The target is a PqqD family protein from a Candidatus Helarchaeota archaeon.

Target sequence: MAKLKLSEDVEIEEKEEYISRELGAVLVNYQTTKFYETNDTGTFIIKLIQGSKTTDEIVEAICAEYEVDEATAQEDFDEFIGKLQQYELIEG

Starting nanobody, numbered sequentially along the chain: QVQLQESGGGLVQAGGSLRLSCAASGRTSSINAMGWFRKAPGKEREFVAAILLIIDRIYYADSVKGRFAFSRDNAKNTVYLQMNSLKPEDTAVYYCVALTGGDAGLQDENDYDYWGQGTQVTVSS

Backbone model:
Amino acid sequence: MAKLKLSEDVEIEEKEEYISRELGAVLVNYQTTKFYETNDTGTFIIKLIQGSKTTDEIVEAICAEYEVDEATAQEDFDEFIGKLQQYELIEG
Amino acid sequence: QVQLQESGGGLVQAGGSLRLSCAASGRTSSINAMGWFRKAPGKEREFVAAILLIIDRIYYADSVKGRFAFSRDNAKNTVYLQMNSLKPEDTAVYYCVALTGGDAGLQDENDYDYWGQGTQVTVSS
């Protein structure tokens, strides 16, 4: 069972309502200063990672929350995690 | 497009202070970060400081932390760099920078879309 973990120096900051009309968040590594702006779906995924969910549990949660099939959920999840890895925001 | 105009550079003695300004114009609503890089003769461009505007968080290079203070005036689309306790090694052309991407590294010069023409800061010993 693979588990993901945000990198040690990463902060998640939800966007302030006066700055953005969209719900979402910014992840930033305060050591490297690399950041990634994400939407509601990404925020949903990050909360599950912070809750120590496995990758399989997260994909299942995406399927249930957004009513998409497993192949679509897995592809979107892998793409999102790939971006976080690129910006050194996640371990594993 | 975004245009950046620096001002406030000059000659100052070691231990002195200068305040740099950078005014942004054009399509400024898309700017997600603004900051400063510097280029000294014979050296690579170096990150100095930046604000990630989408969360209002300021970051400094270790070499300037505690001596430089970044601030902004949202009404004028202007950022400032207050440079105190200046040293000869702070001598450089200082460039205002801006980026519009939603994913970047604030210390990576290649991630910045817009660059000012630069303002010279010279610190004499």
């Amino acid at each position: 069972m693979a588990k993901l973990k945000l990198s040690e120096d990463v902060e998640i900051e939800e966007k302030e309502e006066y700055i953005s009309r969209e719900l979402g968040a910014v992840l930033v590594n305060y050591q490297t200063t690399k950041f990634y702006e994400t939407n509601d779906t990404g925020t949903f995924i990050i909360k599950l990672i912070q809750g120590s969910k496995t990758t399989d549990e997260i994909v299942e949660a995406i399927c249930a929350e957004y009513e998409v099939d497993e192949a679509t959920a897995q592809e979107d999840f892998d793409e999102f995690i790939g971006k976080l890895q690129q910006y050194e925001l996640i371990e594993g | 497009q975004v245009q950046l105009q620096e001002s406030g550079g000059g000659l100052v003695q070691a231990g002195g202070s200068l305040r740099l300004s950078c005014a942004a114009s054009g399509r400024t609503s898309s700017i997600n970060a603004m900051g400063w890089f510097r280029k000294a003769p014979g050296k690579e461009r170096e990150f100095v400081a930046a604000i990630l505007l989408i969360i209002d968080r300021i970051y400094y290079a270790d070499s300037v932390k505690g001596r430089f203070a970044f601030s902004r005036d949202n009404a004028k689309n202007t950022v400032y760099l207050q440079m105190n306790s200046l040293k000869p090694e702070d001598t450089a052309v200082y460039y205002c920078v801006a980026l519009t991407g939603g994913d970047a590294g604030l210390q990576d010069e290649n991630d910045y879309d817009y660059w000012g023409q630069g303002t010279q800061v010279t610190v004499s010993s």

All structures and effects described here are computational predictions, and none has been checked by experiment.

The A104W design is expected to be a weaker binder than the starting nanobody, which remains the template. Ala104, in CDR3, lies against target Phe35 and forms a main-chain hydrogen bond with it. With tryptophan, no reliable complex is predicted, possibly because an indole cannot fit where the two backbones meet.

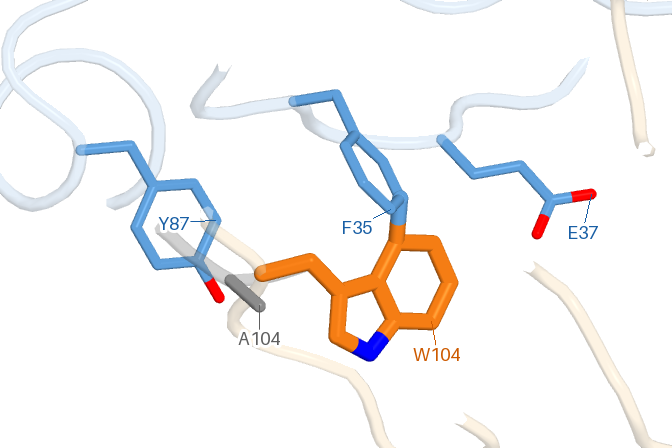
The A104W site with target Phe35, Glu37 and Tyr87; in close-ups, old side chains are gray, new ones orange and target residues blue. Each close-up shows one of several predicted models, with close polar atoms joined by dashes; the text follows the consensus of the predictions, so the two can differ.

I54S/D103E is expected to help and becomes the template. In CDR2, Ile54 rests on target Val26, whereas Ser54 contacts Lys15, pairs with the Glu16 backbone and hydrogen-bonds to Glu37, as binder Asn32 now also does. In CDR3, Glu103 stays against target Tyr36 and Tyr87, trading the aspartate's hydrogen bond to Tyr87 for a salt bridge with Lys83, plausibly through its longer reach. Either substitution could account for the gain.

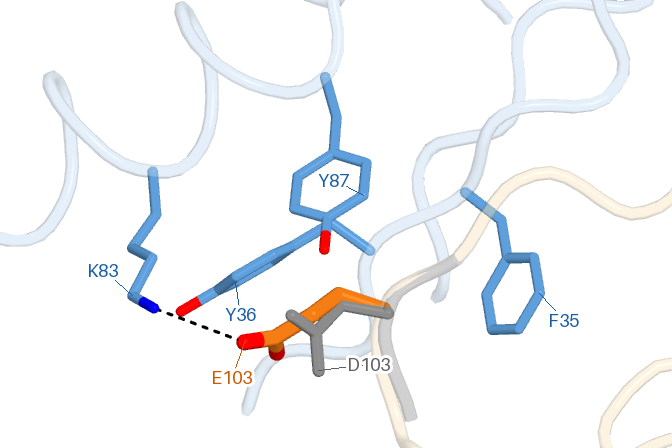
D103E with target Phe35, Tyr36, Lys83 and Tyr87.

S54I/G101E/E103D/Q107R is expected to hurt severely, and no dependable binding mode emerges. It undoes both preceding substitutions, places a charge where Gly101 grazes target Phe35, and replaces Gln107, which hydrogen-bonds to target Gln31 and Thr33. Because the starting nanobody docks with Ile54 and Asp103, one or both of G101E and Q107R probably contribute.

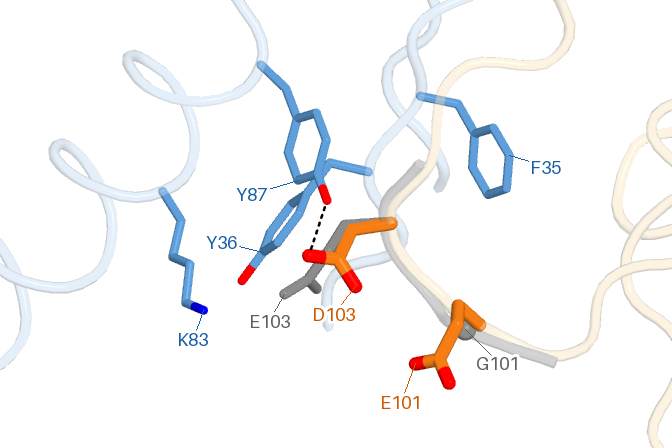
E103D and G101E with target Phe35, Tyr36, Lys83 and Tyr87.

With A104G, the nanobody is expected to be a stronger binder, and this design becomes the template. Glycine gives up the methyl contact with target Phe35 but keeps the main-chain hydrogen bond, while neighboring Glu103 gains a hydrogen bond to target Tyr87. Removing the side chain may let the loop settle more comfortably along the target strand.

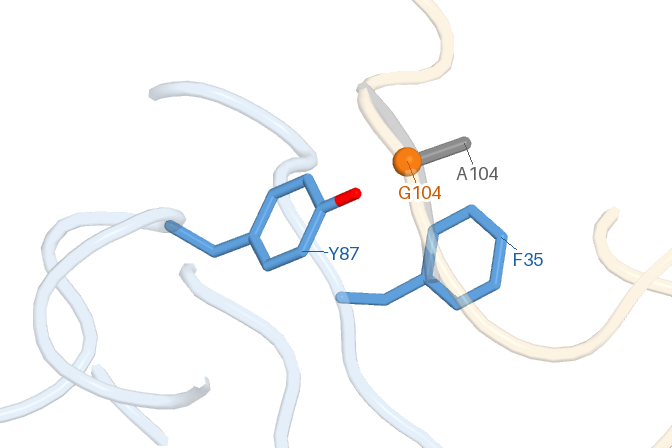
A104G with target Phe35 and Tyr87.

G104E is expected to give a much weaker binder, so glycine stays. The glutamate retains the backbone bond and adds contact with target Phe35, but binder Glu103 loses its hydrogen bond to Tyr87. Since alanine, tryptophan and glutamate all compare poorly with glycine, a side chain here seems to cost more than its contacts return.

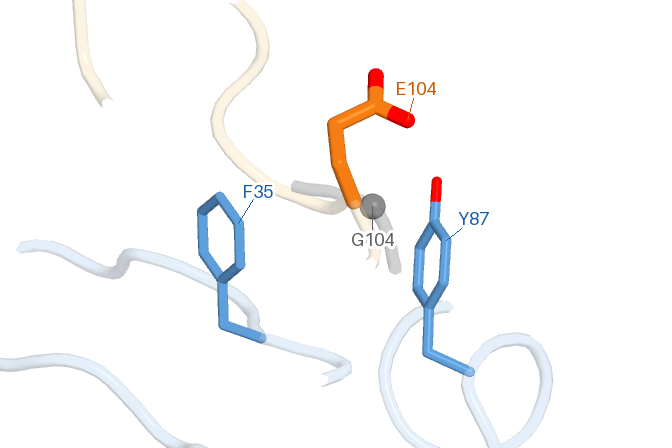
G104E with target Phe35 and Tyr87.

N32W/L106T is expected to hurt considerably and is discarded. In CDR1, Trp32 leans on target Glu37 without the asparagine's hydrogen bond, and binder Ser54 also loses its bond to that residue. Thr106 keeps the backbone bonds to target Thr33 and adds another hydrogen bond, but lacks the leucine's packing against Thr33 and Phe35. Lost polar contacts, lost hydrophobic cover or both may be responsible.

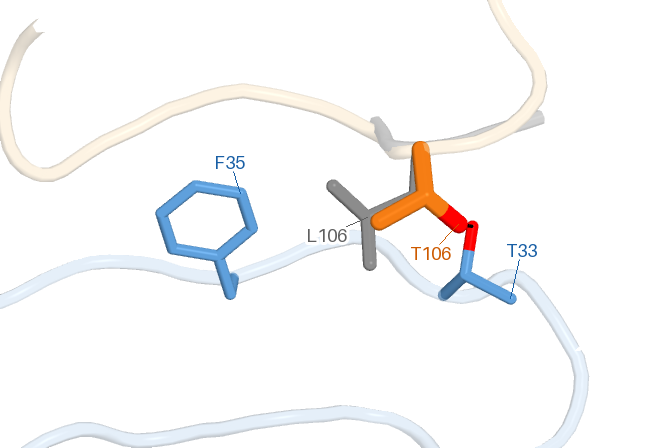
L106T with target Thr33 and Phe35.

A far weaker binder is expected from N32Y/L52Y/E103L/D108S, which docks differently and is set aside. Tyr32 reaches target Glu37, Thr38 and Asn39, and Tyr52 lies on Glu37, whereas Leu52 contacted Phe35. Leu103 nestles among target Tyr36, Thr38, Phe80, Lys83, Leu84 and Tyr87, but cannot make the glutamate's salt bridge or hydrogen bond. Position 108 has no persistent contact in either form. The broader packing apparently fails to compensate for the interactions given up.

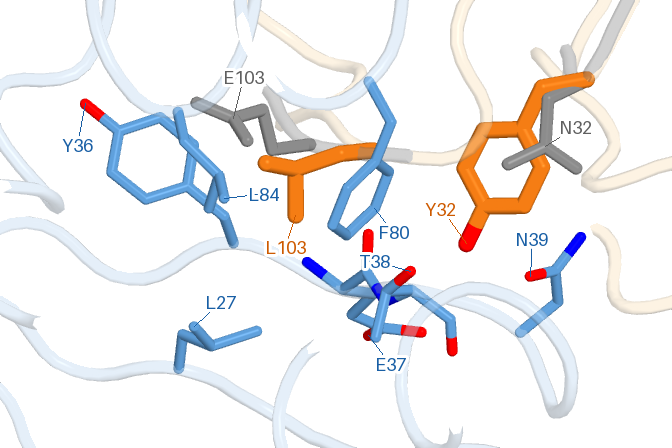
E103L and N32Y, with the old binder superposed on the new pose, near target Leu27, Tyr36, Glu37, Thr38, Asn39, Phe80 and Leu84.

G105N is expected to make little difference, and the template is unchanged. Gly105 only skims target Thr33, Lys34 and Phe35, while asparagine hydrogen-bonds to Thr33 and rests against Lys34. This CDR3 position evidently has room for a side chain, though the added contacts bring no clear predicted benefit.

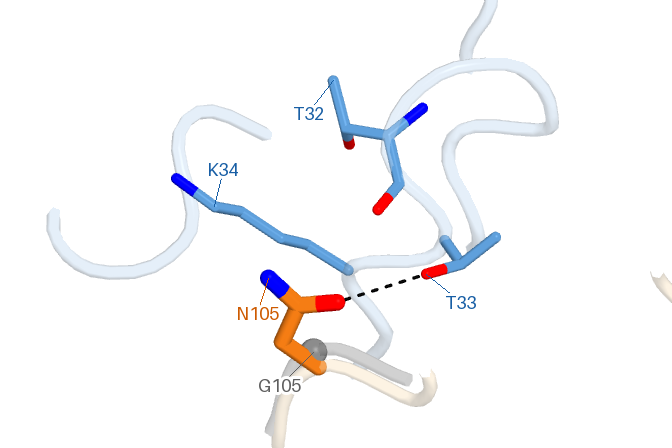
G105N with target Thr32, Thr33 and Lys34.

The R57Y design is expected to bind about as well as the template, which is retained. In CDR2, salt bridges from Arg57 to target Glu11 and Glu13 give way to aromatic contact with Tyr30, and several CDR3 hydrogen bonds rearrange. The salt bridges thus appear replaceable, perhaps because the new packing offsets their loss.

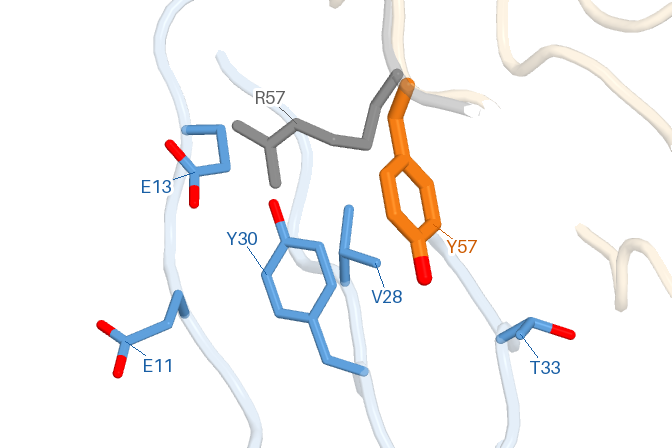
R57Y with target Glu11, Glu13, Val28, Tyr30 and Thr33.

I55L/G102L is expected to have essentially no effect and is not carried forward. Like isoleucine, Leu55 covers target Glu13 and Val26, and it also reaches Val28. Leu102 preserves the glycine's main-chain bond to target Glu37 and lays its side chain against that residue, suggesting that position 102 can accept some bulk.

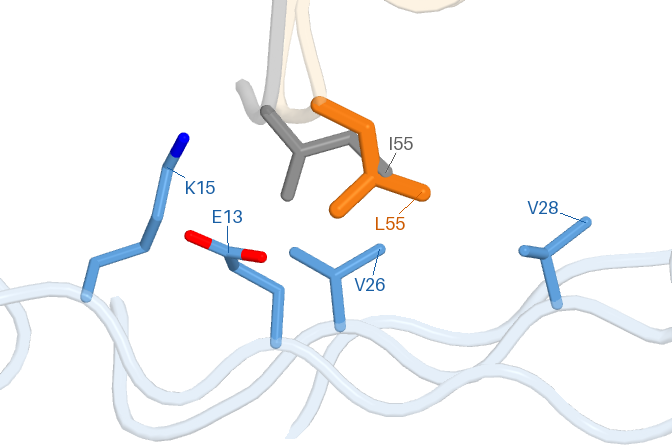
I55L with target Glu13, Lys15, Val26 and Val28.

N32S/Y59H/G102P/L106H is expected to hurt badly, leaving no credible complex to inspect. In the template, Asn32 and Gly102 hydrogen-bond to target Glu37, Tyr59 contacts Thr33, and Leu106 covers Thr33 and Phe35. Proline lacks an amide hydrogen and could disturb backbone pairing, while histidine is more polar than leucine, but the substitutions cannot be judged separately.

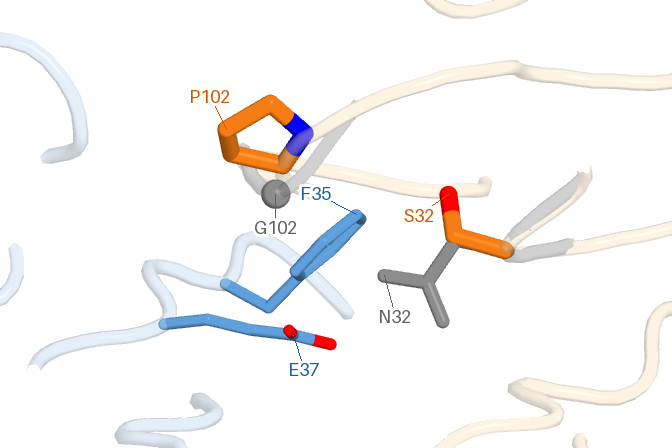
G102P and N32S, with the variant superposed on the template's pose, near target Phe35 and Glu37.

S54I/L99I/E103D/G105D is expected to be a much weaker binder and is dropped. Ile54 returns to target Val26, and neither it nor binder Asn32 hydrogen-bonds to Glu37. Asp103 keeps the bond to target Tyr87 but loses the Lys83 salt bridge. Ile99 contacts target Phe35 as leucine does, and Asp105 engages Thr33 and Lys34 much as asparagine did. The lost polar links to Glu37 and Lys83 are a plausible cause.

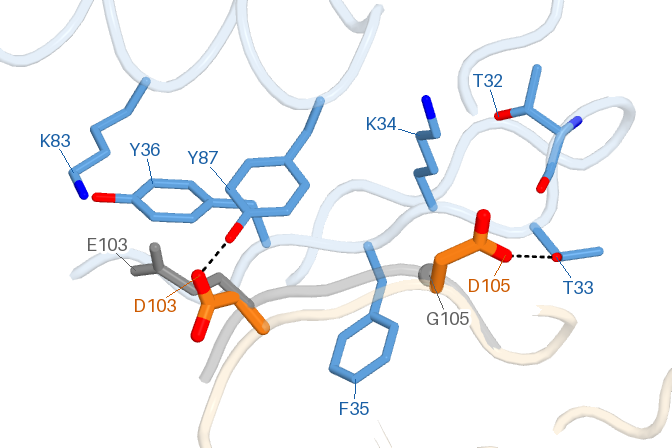
E103D and G105D with target Thr32, Thr33, Lys34, Phe35, Tyr36, Lys83 and Tyr87.

L99Y/G102H/G104R/L106W is also expected to hurt greatly, and no trustworthy docking is obtained. All four substitutions enlarge CDR3 residues that line target Thr33, Phe35 and Glu37, three of them through backbone bonds. Crowding is a likely explanation, particularly given the preference for glycine at 104.

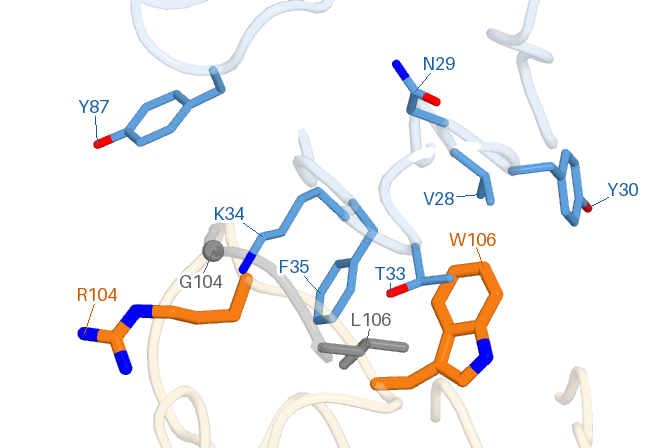
L106W and G104R with target Val28, Asn29, Tyr30, Thr33, Lys34, Phe35 and Tyr87.

S29D/M34V/T100V/G102R is expected to yield a stronger binder and becomes the template. Arg102 keeps the main-chain bond to target Glu37, lies against that residue and forms a salt bridge with Glu17, while binder Ser54 gains a backbone hydrogen bond to Lys15. Binder positions 29, 34 and 100 have no lasting target contact before or after. A positive charge suits this acidic patch and may explain the gain, although indirect effects of the other three substitutions are possible.

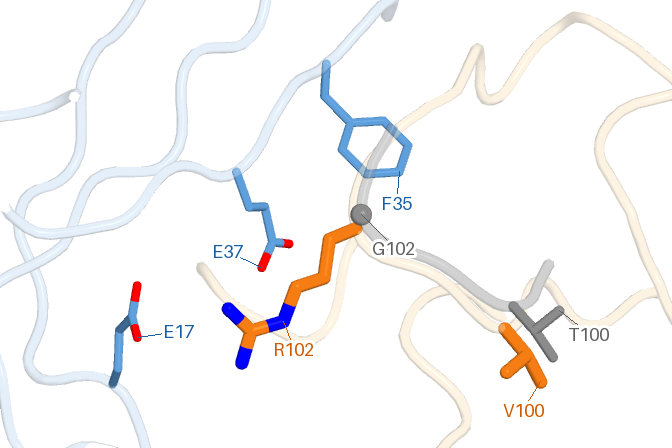
G102R and T100V with target Glu17, Phe35 and Glu37.

S54Q/E103D is expected to hurt, so the template stands. Gln54 pairs with the backbone of target Glu16 but lacks the serine's bonds to Lys15 and Glu37, and binder Asn32 again loses Glu37. Asp103 still contacts target Tyr36 and Tyr87 without bridging to Lys83. The two positions change together, so their contributions remain unresolved.

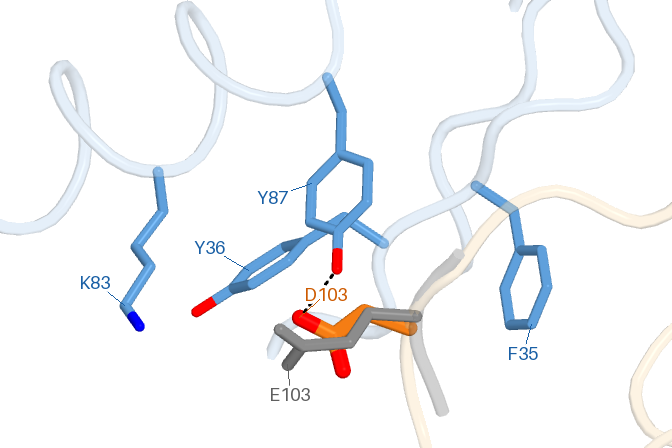
E103D with target Phe35, Tyr36, Lys83 and Tyr87.

The I55S/L99I/R102W/E103D design is expected to be a far weaker binder and is not adopted. Ser55 only brushes target Glu13 and Val26, which isoleucine covers, while Ile99 stays on Phe35. Trp102 keeps the Glu37 contacts and reaches target Arg21 but forfeits the Glu17 salt bridge, and Asp103 loses the one to Lys83. Removing both charge pairs along with hydrophobic packing could explain the decline.

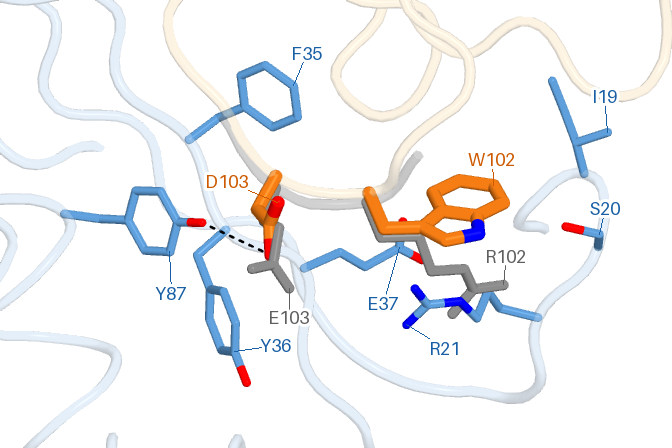
R102W and E103D with target Ile19, Ser20, Arg21, Phe35, Tyr36, Glu37 and Tyr87.

The best design overall carries S29D/M34V/I54S/T100V/G102R/D103E/A104G. It is expected to be a much stronger binder than the starting nanobody, although its modelled interface is only moderately certain.

Its sequence is: QVQLQESGGGLVQAGGSLRLSCAASGRTDSINAVGWFRKAPGKEREFVAAILLSIDRIYYADSVKGRFAFSRDNAKNTVYLQMNSLKPEDTAVYYCVALVGREGGLQDENDYDYWGQGTQVTVSS

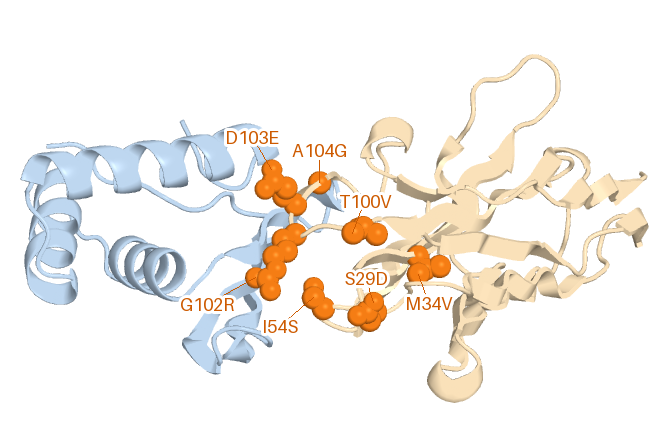
The final complex, with the target pale blue, the binder pale orange and side chains that differ from the start as orange spheres.

Against this target, the predictions favor a CDR3 that runs along the exposed strand, with binder residues 102, 104 and 106 making main-chain bonds to target Glu37, Phe35 and Thr33, and Gln107 adding bonds to Gln31 and Thr33. The clearest single preference is for glycine at 104. Aliphatic binder residues supply the packing: Leu52, Leu99 and Leu106 around target Phe35, and isoleucine or leucine at 55 over Val26.

The favored designs also match the nearby charges, with binder Glu103 reaching target Lys83 and Tyr87, Arg102 reaching Glu17, and the small polar Ser54 and Asn32 bonding to Glu37. These preferences come from combined substitutions and are less certain individually. Binder positions 57 and 105 appear more tolerant. The predictions argue against side chains at 104, shortening Glu103 to aspartate, exchanging Leu106 for polar or bulky residues, and enlarging several strand-facing residues at once, and they show that added contacts alone need not improve a design.